A nanobody against an Lcl C-terminal domain-containing protein

The target, from Xanthomonadaceae: MTTNTSRFTSTQAADGTVETNIDSTTGLQWAAKPLPERVTHQQAIDQCAALDLAGYSDWRLPTRAELLTLVDLTRYDPAIDVEAFPEIKGGWFWSSDLTAWSSASAWCVGFSYGGVSYDRRSSLGFALAVRRAGQ

The starting nanobody: QVQLVESGGGLVQAGGSLRLSCAASGSSSGLNIMGWYRQAPGKQRELVATILDYGFAFYADSVKGRFTISRDNAKNTVYLQMNSLKPEDTAVYYCRHKNVRGDTITFYWGQGTQVTVSS

The site is a target helix bearing Gln43, Asp46, Gln47, Ala49 and Ala50, followed by loop residues Leu51, Asp52, Ser57 and Asp58. The nanobody's CDR1 and CDR2 cover the helix, its framework Tyr37 and Leu47 meet target Asp52, and CDR3 lies along the loop. Numbering is sequential along each chain. All structures and outcomes here are computed, with nothing measured at the bench.

The first variant, L52E/F58E in CDR2, ranks far lower than the start and has no reliable pose. Binder Leu52 and Phe58 covered target Ala50 and its neighbours. Carboxylates probably suit that methyl group poorly, especially with target Asp46 nearby.

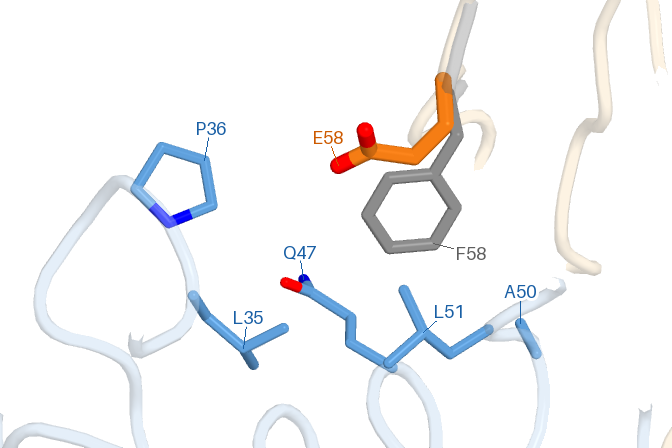
F58E overlaid on the earlier pose near target Gln47, Ala50 and Leu51, with the old side chain gray, the new orange and the target blue. The close-ups each come from a single predicted structure, whose polar contacts are dashed; a bond that most other predictions lack is treated as absent in the text.

I33F/Y54W also underperforms badly in silico, leaving the placement uncertain. Binder Ile33 rested on target Ala49 and Ala50, and Tyr54 on Asp46. Either larger side chain might crowd the helix.

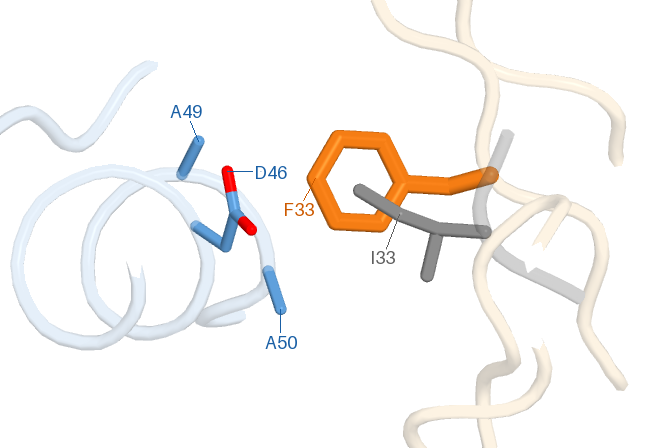
I33F beside target Asp46, Ala49 and Ala50.

T50L/L52I/F56W ranks higher and becomes the incumbent, the design that further swaps build on. In CDR2, Leu50 sits against target Ala50, which threonine only grazed, Ile52 adds contact with target Gln47, and Trp56 hydrogen-bonds to that glutamine. Binder Phe58 loses its helix contacts, but the gains apparently compensate.

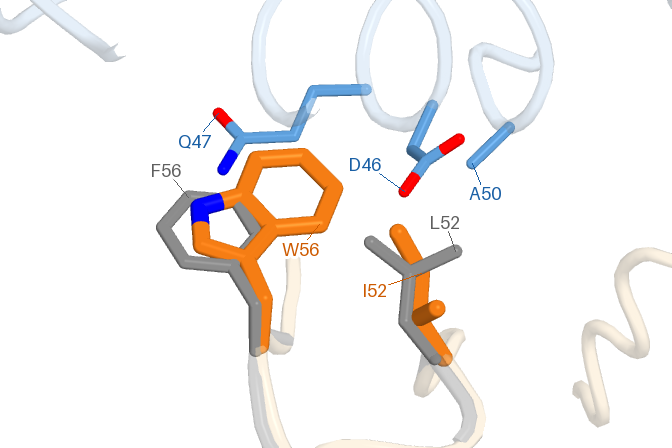
L52I and F56W with target Asp46, Gln47 and Ala50.

L50R/R96Q/I105L is a far poorer predicted binder, without a dependable pose. It puts a charge where leucine covered target Ala50, removes binder Arg96's salt bridge to Asp52 and hydrogen bond to Ser57, and reshapes the side chain against target Asp58. Any of these could contribute.

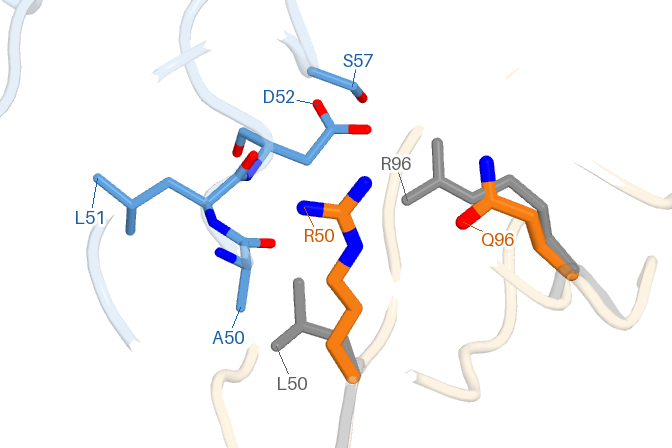
L50R and R96Q overlaid on the earlier pose near target Ala50, Asp52 and Ser57.

Y54Q/R96H ranks far below the incumbent and cannot be placed confidently. The binder gives up the ring against target Asp46, while histidine, short and mostly neutral, is unlikely to reproduce arginine's bridge to target Asp52.

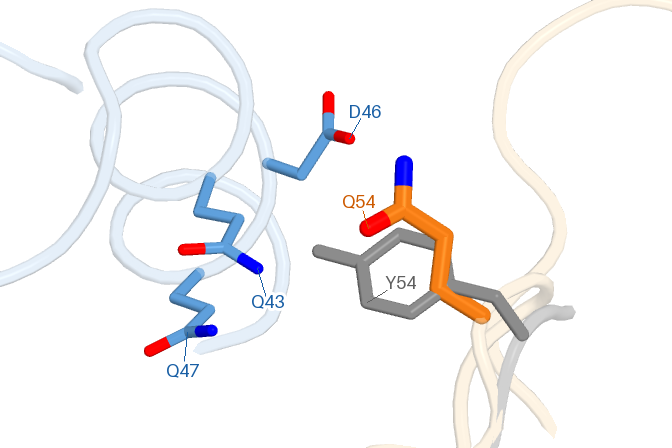
Y54Q overlaid on the earlier pose near target Gln43, Asp46 and Gln47.

The reversion W56F, alone, underperforms heavily in silico. Phenylalanine still lies against target Gln47 but makes no hydrogen bond, suggesting that the indole NH, perhaps with the broader ring, matters here.

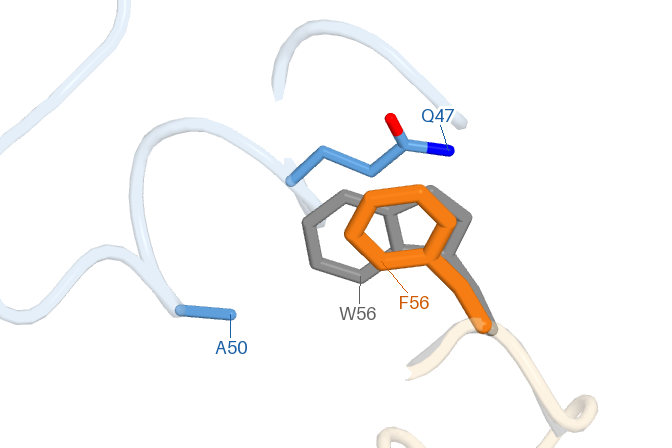
W56F beside target Gln47 and Ala50.

S28G/I33V, in CDR1, outperforms the incumbent in silico and replaces it. Binder position 28 has no lasting target contact either way. Val33 keeps the contact with target Ala50, and binder Leu31 now reaches Ala49. The loop may settle more comfortably, though neither swap can be credited alone.

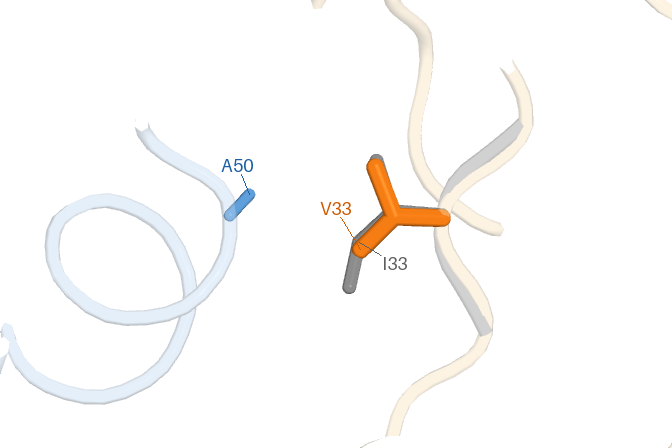
I33V beside target Ala50.

F107T ranks lower. The CDR3 ring lay against target Ser57, and threonine makes no stable contact in its place. Binder Lys98 also shifts its packing from Ser57 to Ala50, so the ring may help organise this edge.

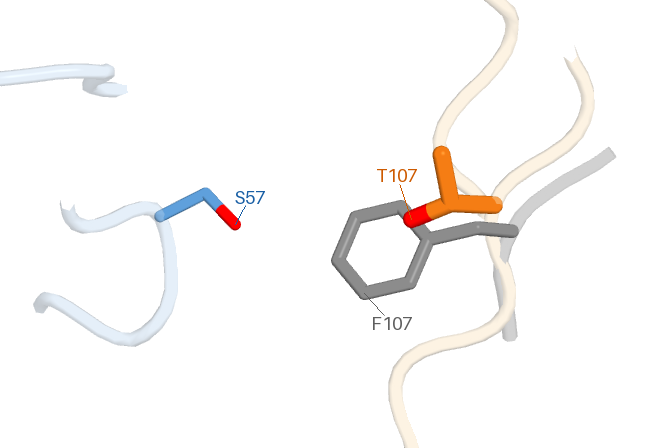
F107T beside target Ser57.

L31F/W56F/I105V is a much poorer predicted binder, with no trustworthy pose. It repeats the costly loss of tryptophan, which may suffice, while adding bulk over target Asp46 and Ala49 and trimming the side chain at target Asp58.

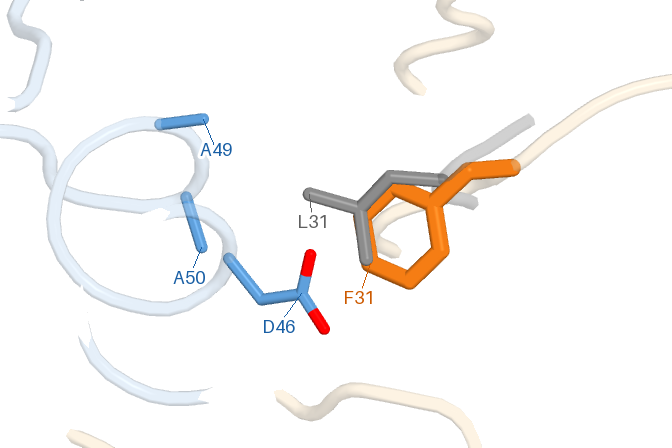
L31F overlaid on the earlier pose near target Asp46, Ala49 and Ala50.

With L31V/L50F/Y54L, the design ranks far lower. Binder Val31 keeps target Ala49 but loses Asp46, Phe50 still meets Ala50, and position 54 remains marginal. Binder Leu47 and Lys98 also lose packing against the target loop, hinting at a wider shift in fit.

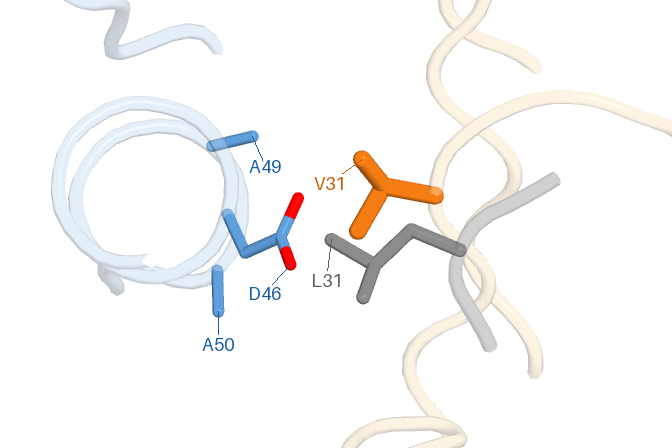
L31V with target Asp46, Ala49 and Ala50.

R96N/K98S/V100I underperforms severely in silico and yields no convincing pose. Binder Lys98 hydrogen-bonded to the backbone of target Ala49 and Ser57, whereas Val100 only brushed Ala49. Shorter, neutral residues at 96 and 98 probably cannot reach their former partners.

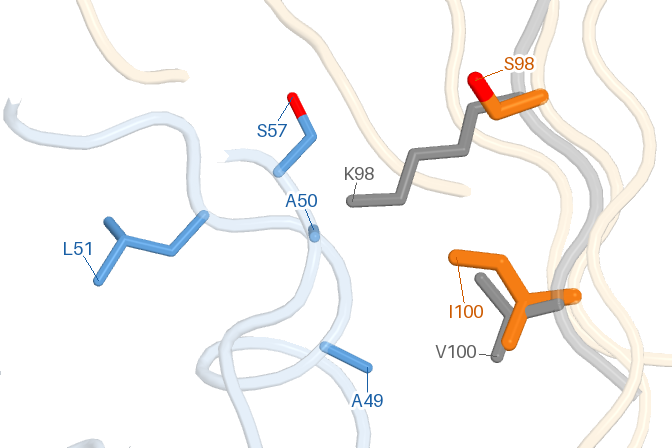
K98S and V100I overlaid on the earlier pose near target Ala49 and Ser57.

L31T ranks far lower. Threonine gains a hydrogen bond to target Asp46, and binder Tyr54 and Val100 gain contacts too. However, position 31 leaves target Ala49, and packing is lost between binder Leu50 and Ala50 and between binder Lys98 and Ser57. The new polar contacts seem a poor trade for that snug fit.

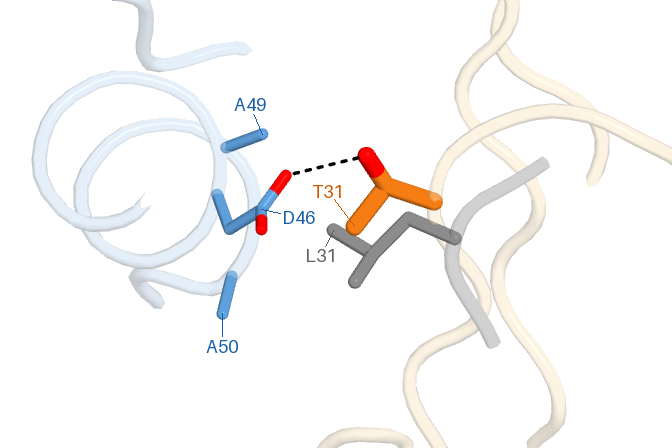
L31T with target Asp46, Ala49 and Ala50.

I105V is a poorer predicted binder. Removing one carbon from this CDR3 side chain ends its steady contact with target Asp58, so reach appears to count.

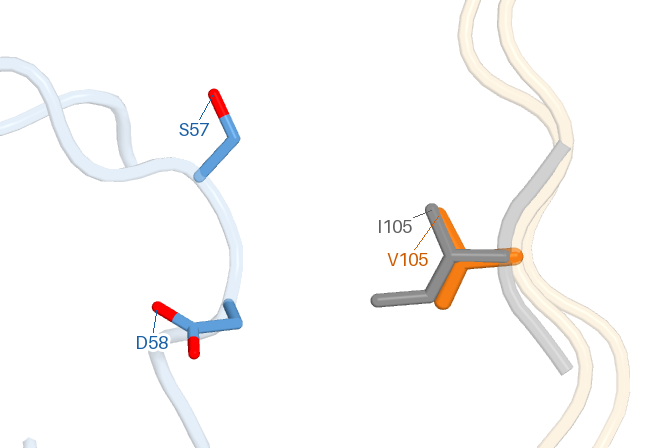
I105V beside target Ser57 and Asp58.

F58L/R96T/V100Y ranks much lower, and its placement is unresolved. Binder Phe58 and Val100 hardly touched the target, making the loss of Arg96's bonds to the target loop the likeliest cause, although tyrosine could also crowd target Ala49.

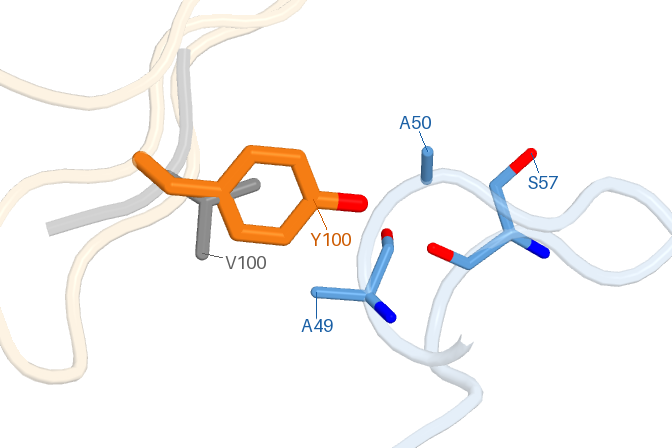
V100Y overlaid on the earlier pose near target Ala49, Ala50 and Ser57.

I52D underperforms sharply in silico, with no credible pose. Binder Ile52 by now only skims target Asp46 and Ala50, yet the position is still sensitive. As with the earlier glutamate, repulsion from Asp46 or the cost of burying a charge is a plausible reason.

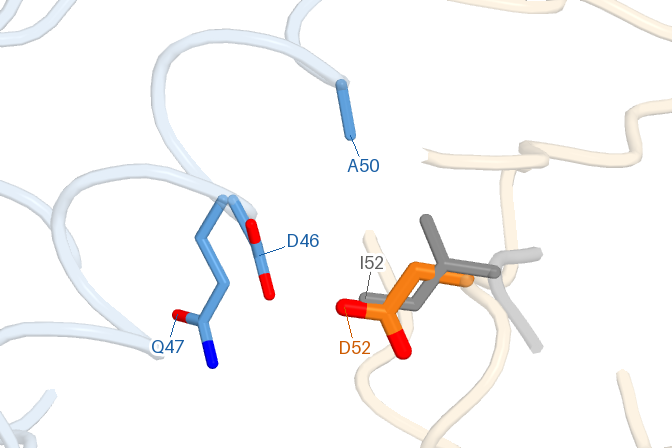
I52D with target Asp46, Gln47 and Ala50.

F58M is a better predicted binder and becomes the incumbent. Where the ring only grazed target Leu51 and Asp52, methionine nestles against Leu51, perhaps because it can flex. Binder Tyr54 also gains a hydrogen bond to target Gln47.

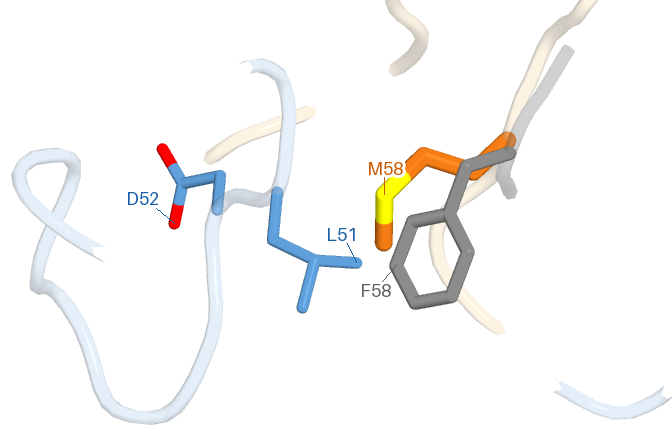
F58M beside target Leu51 and Asp52.

Y54R/W56T/K98V ranks far lower and has no reliable pose. It removes both aromatic hydrogen-bond partners of target Gln47, along with the lysine that tied into the target backbone. Their separate costs cannot be told apart.

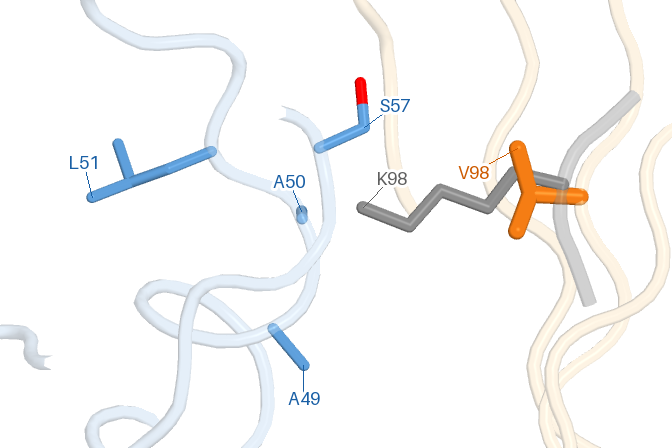
K98V overlaid on the earlier pose near target Ala49 and Ser57.

The double reversion L50T/W56F greatly underperforms in silico. Threonine scarcely reaches target Ala50, target Gln47 loses its hydrogen bonds to binder positions 54 and 56, and binder Leu31 leaves Ala49. Renewed helix packing by binder Ile52 evidently does not make up for this.

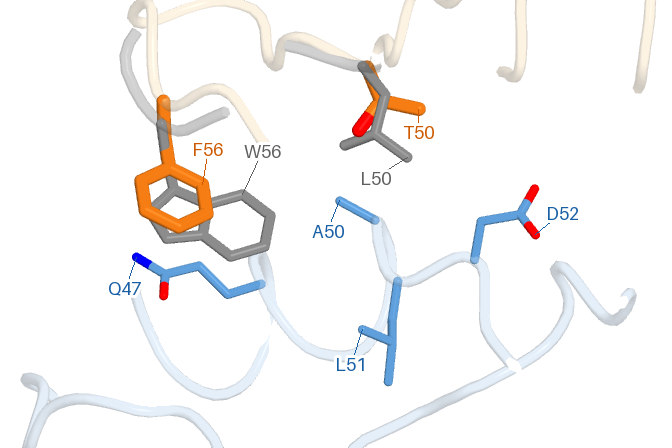
L50T and W56F with target Gln47, Ala50, Leu51 and Asp52.

The best design overall carries S28G/I33V/T50L/L52I/F56W/F58M and ranks far higher than the start, with a confidently predicted interface.

Its sequence: QVQLVESGGGLVQAGGSLRLSCAASGSGSGLNVMGWYRQAPGKQRELVALIIDYGWAMYADSVKGRFTISRDNAKNTVYLQMNSLKPEDTAVYYCRHKNVRGDTITFYWGQGTQVTVSS

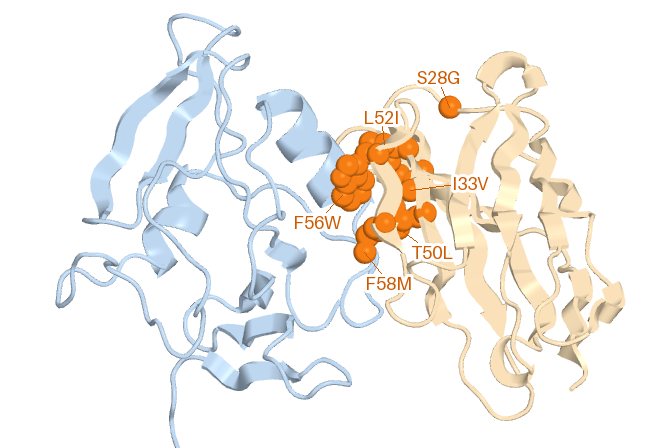
The final complex, with the target pale blue, the binder pale orange and side chains that differ from the start as orange spheres.

The predictions favor a fitted, nonpolar cover for the target's Ala49, Ala50 and Leu51, supplied by binder Leu31, Val33, Leu50 and Met58. At target Gln47 they favor aromatics that can hydrogen-bond, clearly binder Trp56 and less certainly Tyr54.

Along the target loop, they favor keeping binder Ile105 and Phe107 large enough to reach Asp58 and Ser57. The binder's long, basic Arg96 and Lys98 also look worth keeping, though they were only changed alongside other residues, and the final model shows Arg96's bond to Ser57 without the earlier salt bridge. Framework Tyr37 and Leu47 hold target Asp52 but were never varied.

The changes to avoid, on these predictions, are an acid at binder position 52, a small polar residue at 31, phenylalanine at 56, and shorter side chains at 105 and 107.